Client: An aspartate stands out among the valines, alanine and leucine along one strand of my target, an acylphosphatase from Alphaproteobacteria. How does my nanobody meet it?

The target sequence is: MTCLRVHVHGLVQGVGFRDFLMQSAGHHKLDGWVRNRADGSVEALVSGPTKAVELFVSHATQGPQGAKVSAVDLHNSEPPKDKGFIRRPSI

The starting nanobody is: QVQLQESGGGLVQPGGSLRLSCAASGYSISTGVMNWVRQAPGEGREWVSGIISIVGLPYYADSVKGRFTIARDNVKNTLYLLMDSLKSDDTAVYYCARAGRWTREPGLFPYWGQGTQVTVSS

Backbone model:
Amino acid sequence: MTCLRVHVHGLVQGVGFRDFLMQSAGHHKLDGWVRNRADGSVEALVSGPTKAVELFVSHATQGPQGAKVSAVDLHNSEPPKDKGFIRRPSI
Amino acid sequence: QVQLQESGGGLVQPGGSLRLSCAASGYSISTGVMNWVRQAPGEGREWVSGIISIVGLPYYADSVKGRFTIARDNVKNTLYLLMDSLKSDDTAVYYCARAGRWTREPGLFPYWGQGTQVTVSS
């Protein structure tokens, strides 16, 4: 089991990135959340089996059509309190 | 202080194989993103491969995919690049580089080794 905080930088807002990551997390039944940040990045918390989290990260480095990912930060994090993968308000 | 030392370069014929090593000290290769970058004479630096340490996820440039394999030995704190089916276009100085984040832009890497020469020639 692996839990990561993920920050995606680049041309990543306004291109469907949050929906893209929610689809990836839903397909693999991962827990966590995704949100936009004021600095233009997309932030996620992702928790689940290590192999499924690896696939989520792979999708985050690629992004949806129209995105241009320039960098991704990854950190170990505490797992989310609740099950499910949700969209959080932008901050 | 982070230090990276590459070795294993040499002269090889087209179709041959080499294994490059990068011994790291001053930090654990199980953190951050470890990369291989190459630079041919008169060319810019070209990102070749990387591994995202926290998840063990390897990435490759299209030009080397299927021929090169990035690997690591956390006990020896050493990164490897296994190069098969070498072509003359692979001739370059190969660098080991570390970043705190995933990126394919070599100009953003803060830590570099000294490089090891790979020459593919008949």
């Amino acid at each position: 089991m692996t839990c990561l905080r993920v920050h995606v930088h680049g041309l990543v807002q306004g291109v469907g990135f949050r929906d893209f990551l929610m689809q990836s997390a839903g397909h693999h039944k991962l827990d966590g959340w995704v949100r936009n940040r004021a600095d233009g990045s997309v932030e996620a918390l992702v928790s689940g089996p290590t192999k499924a989290v690896e696939l989520f990260v792979s999708h985050a480095t690629q992004g949806p059509q129209g995105a241009k990912v320039s960098a991704v930060d990854l950190h170990n994090s505490e797992p989310p309190k609740d099950k499910g993968f949700i969209r959080r308000p932008s901050i | 202080q982070v230090q990276l030392q590459e070795s294993g370069g040499g002269l090889v014929q087209p179709g041959g194989s080499l294994r490059l090593s990068c011994a790291a000290s001053g930090y654990s290769i199980s953190t951050g993103v470890m990369n291989w970058v190459r630079q041919a004479p008169g060319e810019g630096r070209e990102w070749v491969s990387g591994i995202i340490s926290i998840v063990g996820l390897p990435y490759y440039a299209d030009s080397v995919k299927g021929r090169f394999t990035i690997a690591r030995d956390n006990v020896k704190n050493t990164l490897y690049l296994l190069m098969d089916s070498l072509k003359s276009d692979d001739t370059a100085v190969y660098y080991c580089a570390r970043a705190g984040r995933w990126t394919r832009e070599p100009g953003l890497f803060p830590y570099w080794g000294q490089g090891t020469q790979v020459t593919v020639s008949s």

Consultant: That is target D73, which forms a salt bridge with R101 in the binder's CDR3 loop, numbering sequentially along each chain. Binder W102 and T103 meet the same strand. From the CDR2 loop, I52 and I54 lie against target L74, while V55 and L57 reach a target helix. Every structure and outcome here is a computed prediction, with no laboratory measurement behind it.

Client: Call the best design so far the parent, and take each mutation as a change to it. Would V55N/W102I be a step backward?

Consultant: Yes, predicted binding worsens greatly. In the parent, V55 rests against target E54, while W102 lies against target T61, V69, A71 and V72 and shares a backbone hydrogen bond with V72. The variant has no reliable placement. Shrinking the aromatic ring or making the valine polar could each be responsible.

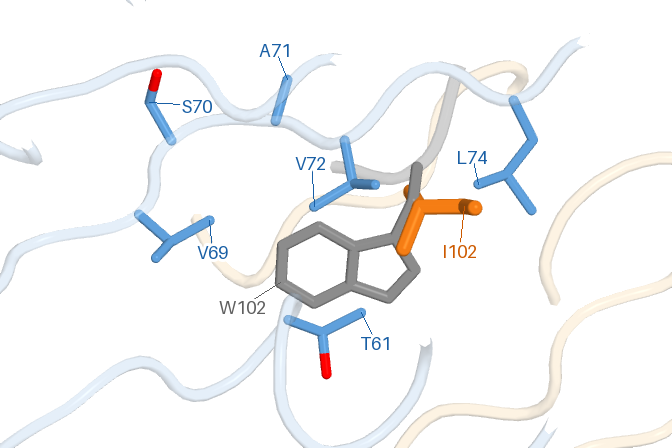
W102I is shown near target T61, V69, S70, A71, V72 and L74, with the old side chain gray, the new one orange and target residues blue. Here and below, any dashes link polar atoms that lie close in one sampled model; some don't hold up in repeat predictions, and the text doesn't count them.

Client: Does W102Q alone push predicted affinity up or down?

Consultant: Down, a long way, and the binder no longer settles into a dependable pose. Tryptophan spans the gap between the target's helix and strand. Glutamine is smaller and more polar, so it probably cannot replace that broad, flat surface.

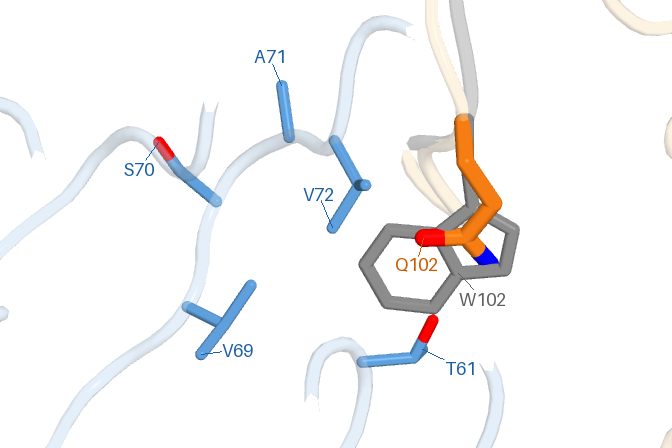
W102Q is shown with target T61, V69, S70, A71 and V72.

Client: Tag the I54L/L57G variant as better, worse or a tie.

Consultant: Worse, by a large predicted margin. Binder I54 touches target L4, L74, H75 and N76, and binder L57 leans on target S58. The variant cannot be placed with confidence. Leucine moves the side chain's branch point, while glycine removes a side chain and may loosen CDR2, but their effects cannot be separated.

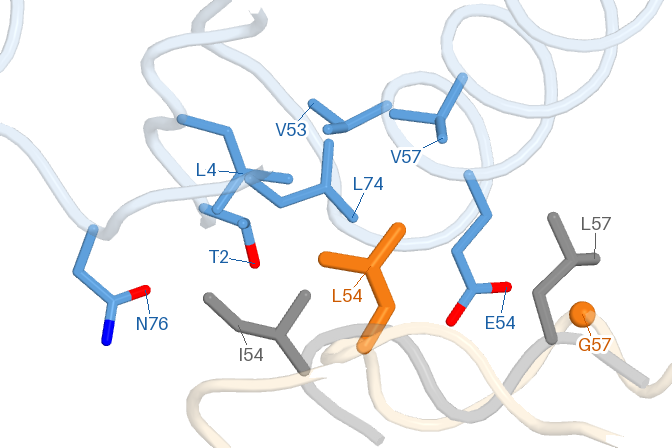
I54L/L57G appears beside target T2, L4, V53, E54, V57, L74 and N76.

Client: If we make R101D/W102M, do we lose predicted affinity?

Consultant: Yes, it falls steeply, and no trustworthy pose remains. Aspartate puts a negative charge where arginine pairs with the negative target D73, which suggests repulsion. Methionine is hydrophobic but lacks the ring that W102 lays across the site. Either mutation could contribute.

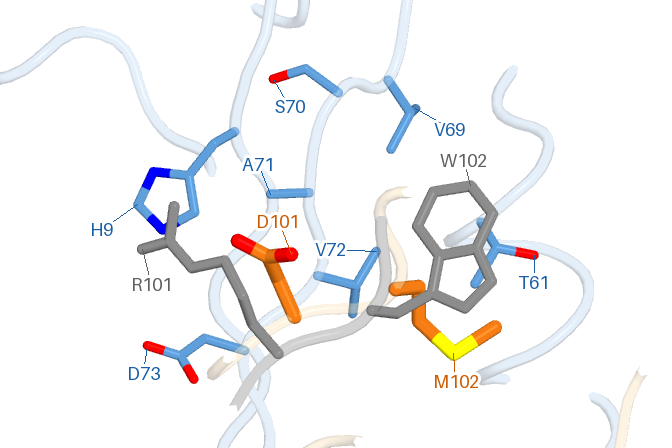
R101D/W102M is drawn with target H9, T61, V69, S70, A71, V72 and D73.

Client: Tell me plainly whether Y59H/R101V helps or harms.

Consultant: It harms predicted binding and leaves the pose uncertain. Binder Y59, in CDR2, has no consistent target contact, whereas R101 meets target A71 and D73. Valine cannot form the salt bridge, which is a plausible cause, though an indirect effect of Y59H remains possible.

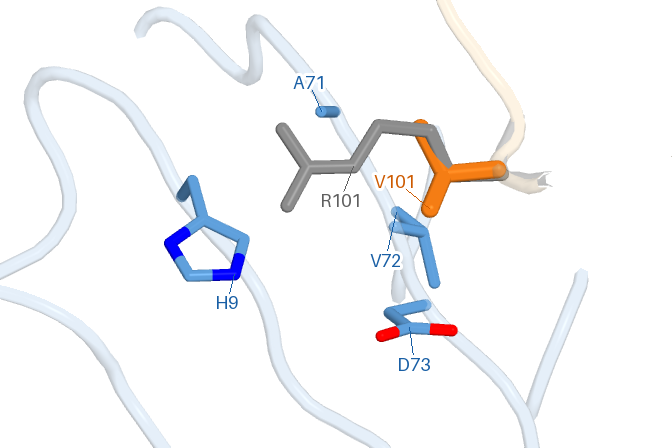
R101V is shown near target H9, A71, V72 and D73.

Client: Does W102L give the target a stronger predicted partner than the parent?

Consultant: No, a much weaker one, with no well-defined placement. Leucine keeps the position hydrophobic, so greasiness alone seems insufficient. Reaching from target T61 across to V69, A71 and V72 probably takes the size and shape of tryptophan.

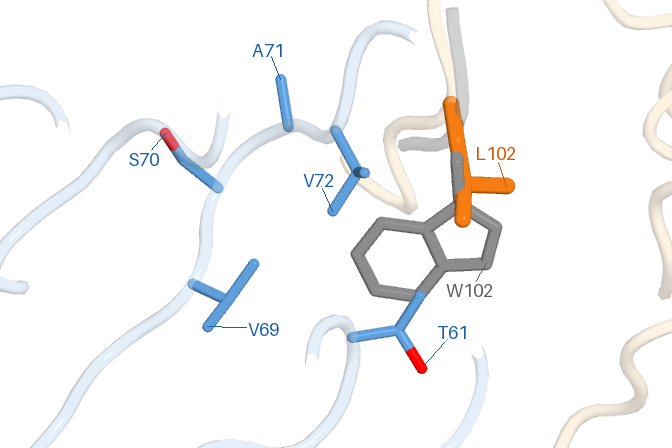
W102L appears among target T61, V69, S70, A71 and V72.

Client: Would R101L set this binder back?

Consultant: Yes, modelled binding worsens. Leucine still lies against target A71 and D73, as arginine does, but the salt bridge is gone. Since the same neighbours are touched, the comparison suggests that the charge itself is useful.

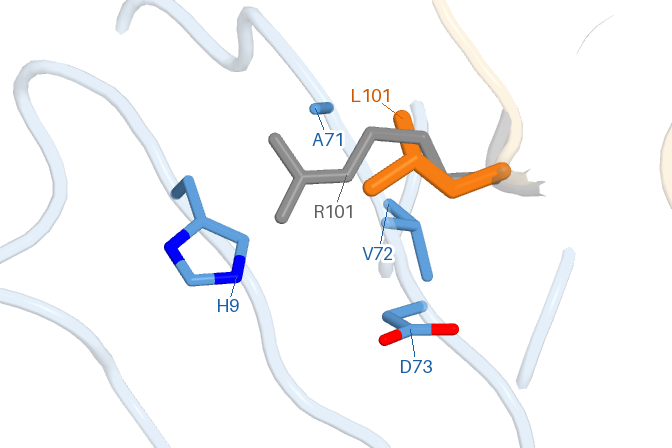
R101L is drawn beside target H9, A71, V72 and D73.

Client: In your opinion, does P58T move predicted affinity up or down?

Consultant: Up, and this variant becomes the parent. Neither proline nor threonine at this CDR2 position holds a steady target contact, and binder I54 actually loses touch with target H75 and N76. The contacts do not explain the gain. Removing proline's backbone constraint might let the loop sit more comfortably.

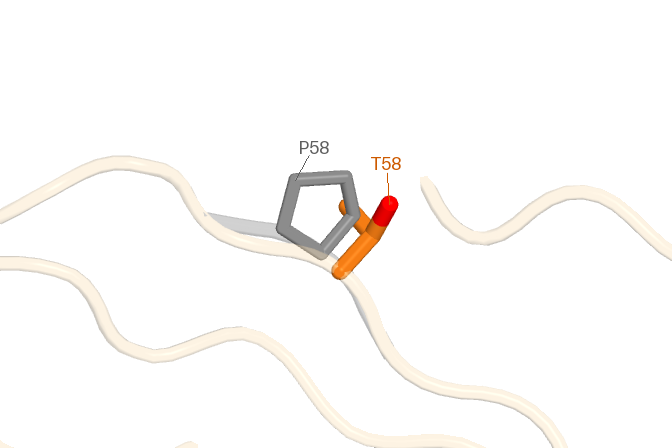
P58T is shown with no target residue close enough to draw.

Client: Better, worse or tie: which tag fits R104K?

Consultant: A tie in the predictions, so the parent keeps its arginine. Both side chains at this CDR3 position are long and positive, and both only graze target S70, which may be why the swap matters little. Binder W102 loses contact with target A71 at no evident cost.

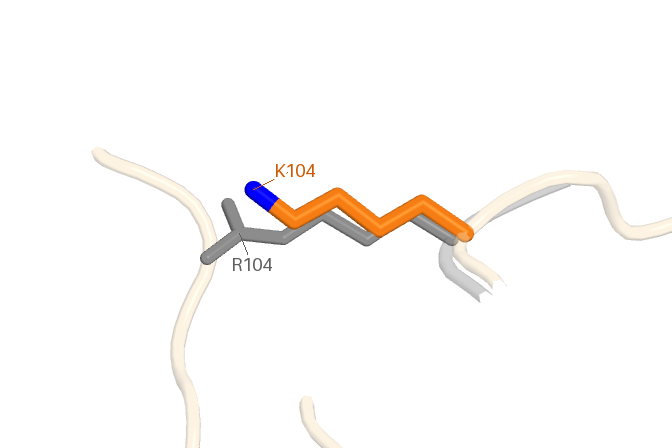
R104K is shown without target residues, none being near enough to draw.

Client: Do we give up predicted affinity with I54T/V55N?

Consultant: Yes, it drops sharply. In this parent, I54 sits against target L4 and L74, and V55 against target E54. The variant finds no convincing pose. Both mutations add polar groups, which probably suit the target's leucine patch poorly, though neither can be blamed alone.

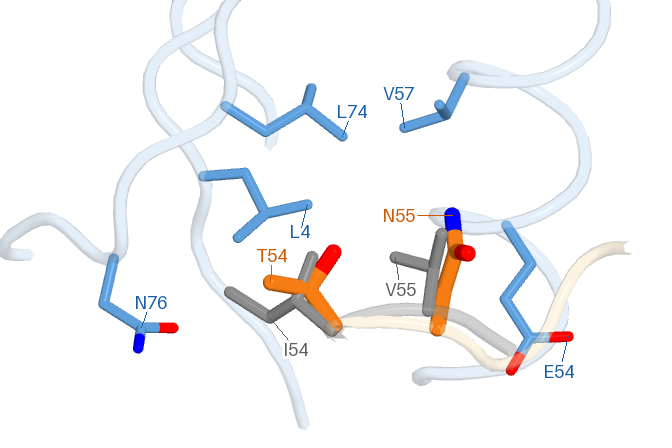
I54T/V55N is laid onto the earlier design's pose, beside target L4, E54, V57, L74 and N76.

Client: In plain terms, does T103L help or harm?

Consultant: It helps predicted binding and joins P58T in the parent. Threonine hydrogen bonds to the backbone of target S70 and touches target A71. Leucine gives up the bond but keeps the A71 contact. Meanwhile binder I54 regains target H75 and N76, and binder W102 picks up target V69. A moderate nonpolar side chain against alanine may seat both loops better, outweighing the lost bond.

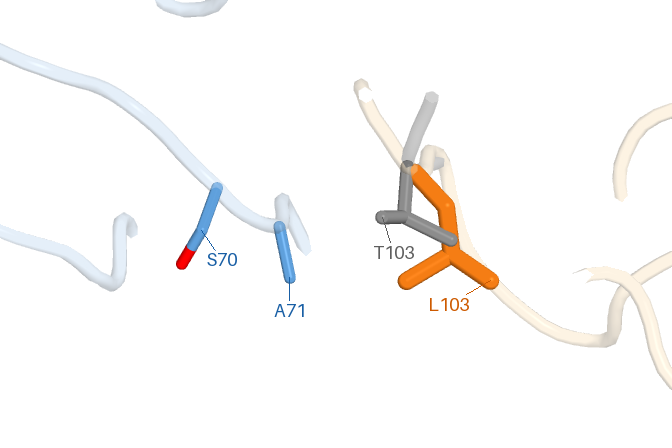
T103L appears next to target S70 and A71.

Client: Is R104K/G107S expected to make a stronger partner than this parent?

Consultant: Yes, a stronger one in the predictions, and both mutations are carried forward. Binder R104 now lies against target S70, shares a backbone hydrogen bond with it, and also bonds to the backbone of target V69. Lysine keeps only the S70 interactions, and binder R101 loses target A71. Position 107 in CDR3 has no stable contact either way, so the contacts leave the gain unexplained. Serine might stiffen the loop, but the earlier R104K tie comes from a different parent and cannot assign the credit.

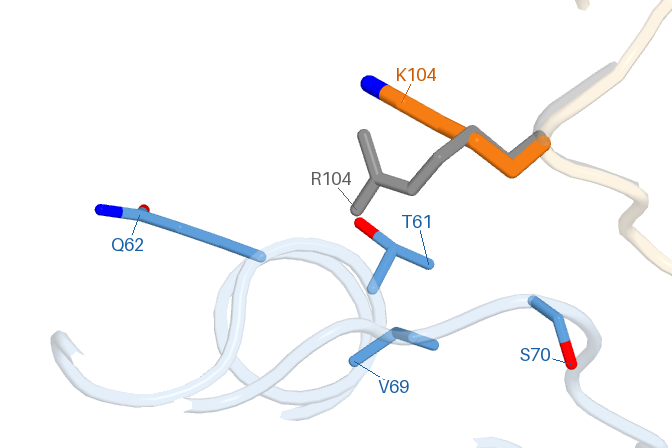
R104K is drawn with target T61, Q62, V69 and S70.

Client: Would reverting two positions with L103T/K104R be a step backward?

Consultant: Yes, computed binding worsens. Threonine recovers its bond to the backbone of target S70, but arginine fails to keep lysine's hold on that residue. Binder I52 gains target L74 and binder R101 gains target A71, while binder I54 loses target H75 and binder W102 loses target V69. The loops seem to shift unfavorably, though this pair does not show which mutation is responsible.

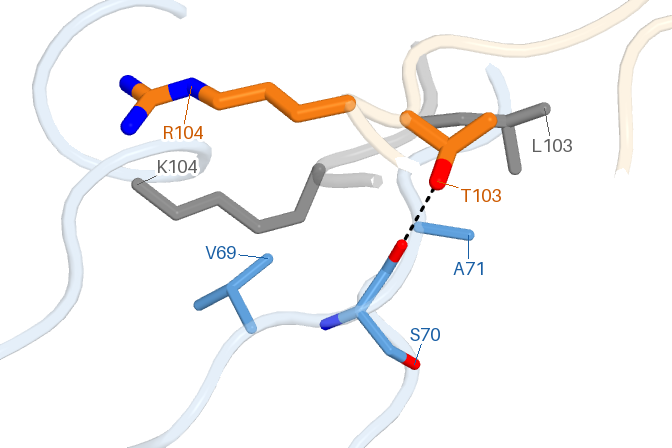
L103T/K104R is shown beside target V69, S70 and A71.

Client: On the current parent, which way does W102Q push predicted affinity?

Consultant: Far down. The parent's tryptophan still spans target T61, V69, A71 and V72, and with glutamine the pose again becomes unreliable. Glutamine could in principle make the same backbone bond to target V72, so the ring is probably what holds the backbone in place. The accumulated mutations do not make up for it.

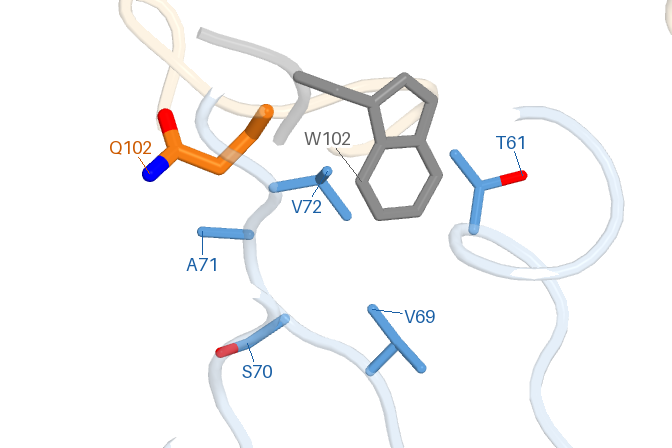
W102Q is laid onto the earlier design's pose, with target T61, V69, S70, A71 and V72.

Client: Give L103W a tag: better, worse or tie.

Consultant: Worse, and greatly so in the prediction. Tryptophan touches target A71 just as leucine does, and binder R101 gains that contact too. However, R101 loses a hydrogen bond it makes to target H9 in the parent, and binder W102 loses target V69. The bulky ring may displace its neighbours in the loop.

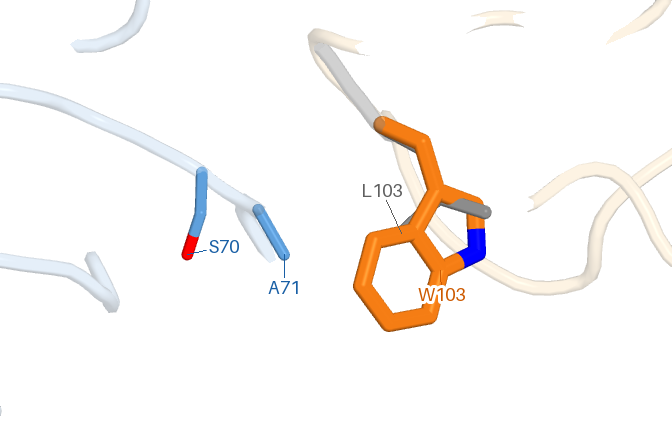
L103W appears beside target S70 and A71.

Client: If we make L103F, does predicted affinity suffer?

Consultant: Yes, it falls, though less than with tryptophan. Phenylalanine keeps the contact with target A71, and binder R101 gains it, but binder W102 again parts from target V69. The two aromatic variants suggest that extra bulk buys nothing against this small alanine.

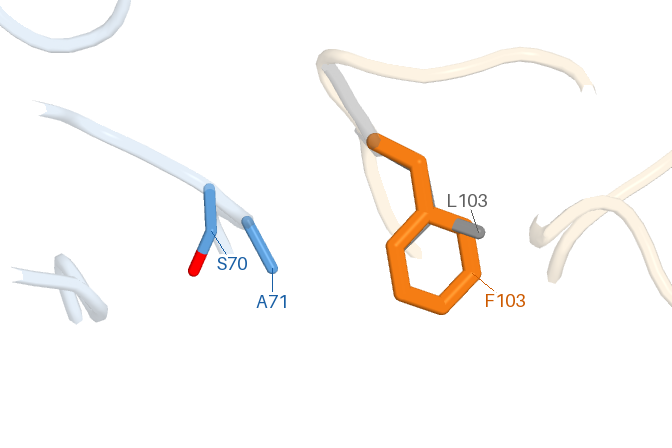
L103F is drawn near target S70 and A71.

Client: Tell me directly whether I52L/V55N helps or harms.

Consultant: It harms predicted binding badly, leaving no credible placement. In the parent, I52 only brushes target V57, T61 and L74, while V55 now rests on target L4. A polar amide may be a poor match for that leucine. Every variant containing V55N fares much worse, but each carries another mutation, so its role remains an inference.

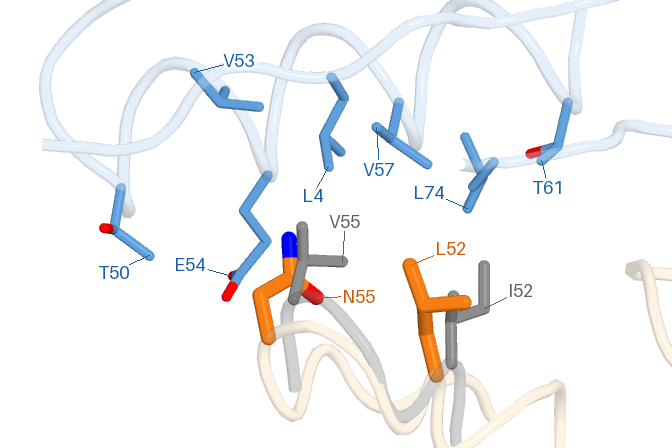
I52L/V55N is laid onto the earlier design's pose, among target L4, T50, V53, E54, V57, T61 and L74.

Client: Does L103T by itself offer the target a stronger predicted partner?

Consultant: No, a weaker one. Threonine keeps target A71 and bonds to the backbone of target S70, while binder I52 and R101 gain target L74 and A71, respectively. Yet binder K104 loses its backbone bond to target S70, binder I54 loses target N76, and binder W102 loses target V69. That last loss accompanies every replacement of L103, suggesting that leucine helps position the tryptophan.

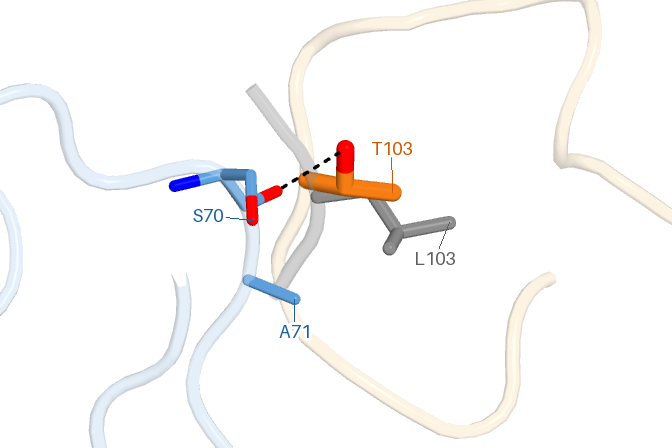
L103T is shown with target S70 and A71.

Client: Would R101Q be a backward step?

Consultant: Yes, predicted binding worsens. Arginine forms a salt bridge with target D73 and a hydrogen bond to target H9. Glutamine still touches D73 and hydrogen bonds to it, but has neither the charge nor the link to H9. As with leucine here, a neutral contact seems a poor substitute for the ion pair.

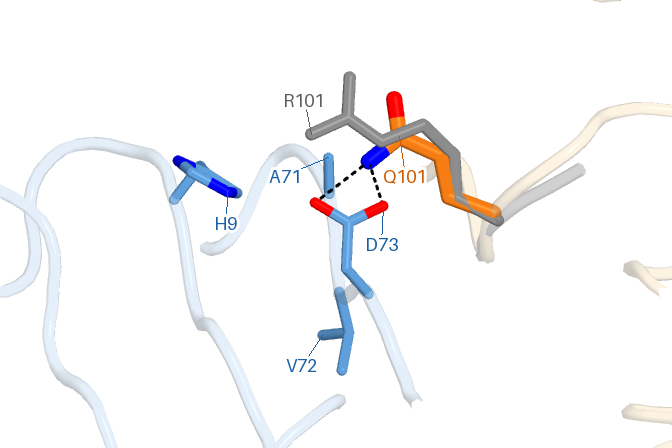
R101Q appears near target H9, A71, V72 and D73.

Client: Which design comes out best overall?

Consultant: The one carrying P58T/T103L/R104K/G107S. It is predicted to bind far better than the starting nanobody, and its interface is modelled with confidence.

Its sequence is: QVQLQESGGGLVQPGGSLRLSCAASGYSISTGVMNWVRQAPGEGREWVSGIISIVGLTYYADSVKGRFTIARDNVKNTLYLLMDSLKSDDTAVYYCARAGRWLKEPSLFPYWGQGTQVTVSS

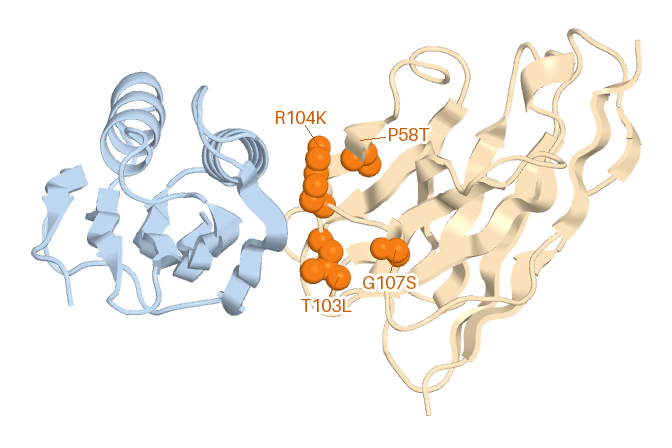
The whole final complex is shown with the target pale blue, the binder pale orange and the side chains that differ from the start as orange spheres.

Client: So what does this target want from a binder?

Consultant: The predictions favor a CDR3 that runs along the target's strand, with backbone hydrogen bonds to target S70 and V72. They favor tryptophan at binder 102 to span target T61, V69, A71 and V72, and arginine at binder 101 to reach target D73 and H9. Binder 103 does best with leucine, a medium nonpolar side chain, against target A71.

In CDR2, they favor keeping the aliphatic I54, V55 and L57, which cover the patch around target L4 and L74 and the helix at target V57 and S58, although that evidence comes only from paired mutations. Binder T58 and the K104/S107 pair are also favored, for reasons the contacts do not reveal.

They argue against smaller side chains at binder 102, neutral or acidic ones at 101, and aromatic rings or threonine at 103. Making the CDR2 contact residues polar or stripping them to glycine also looks unfavorable.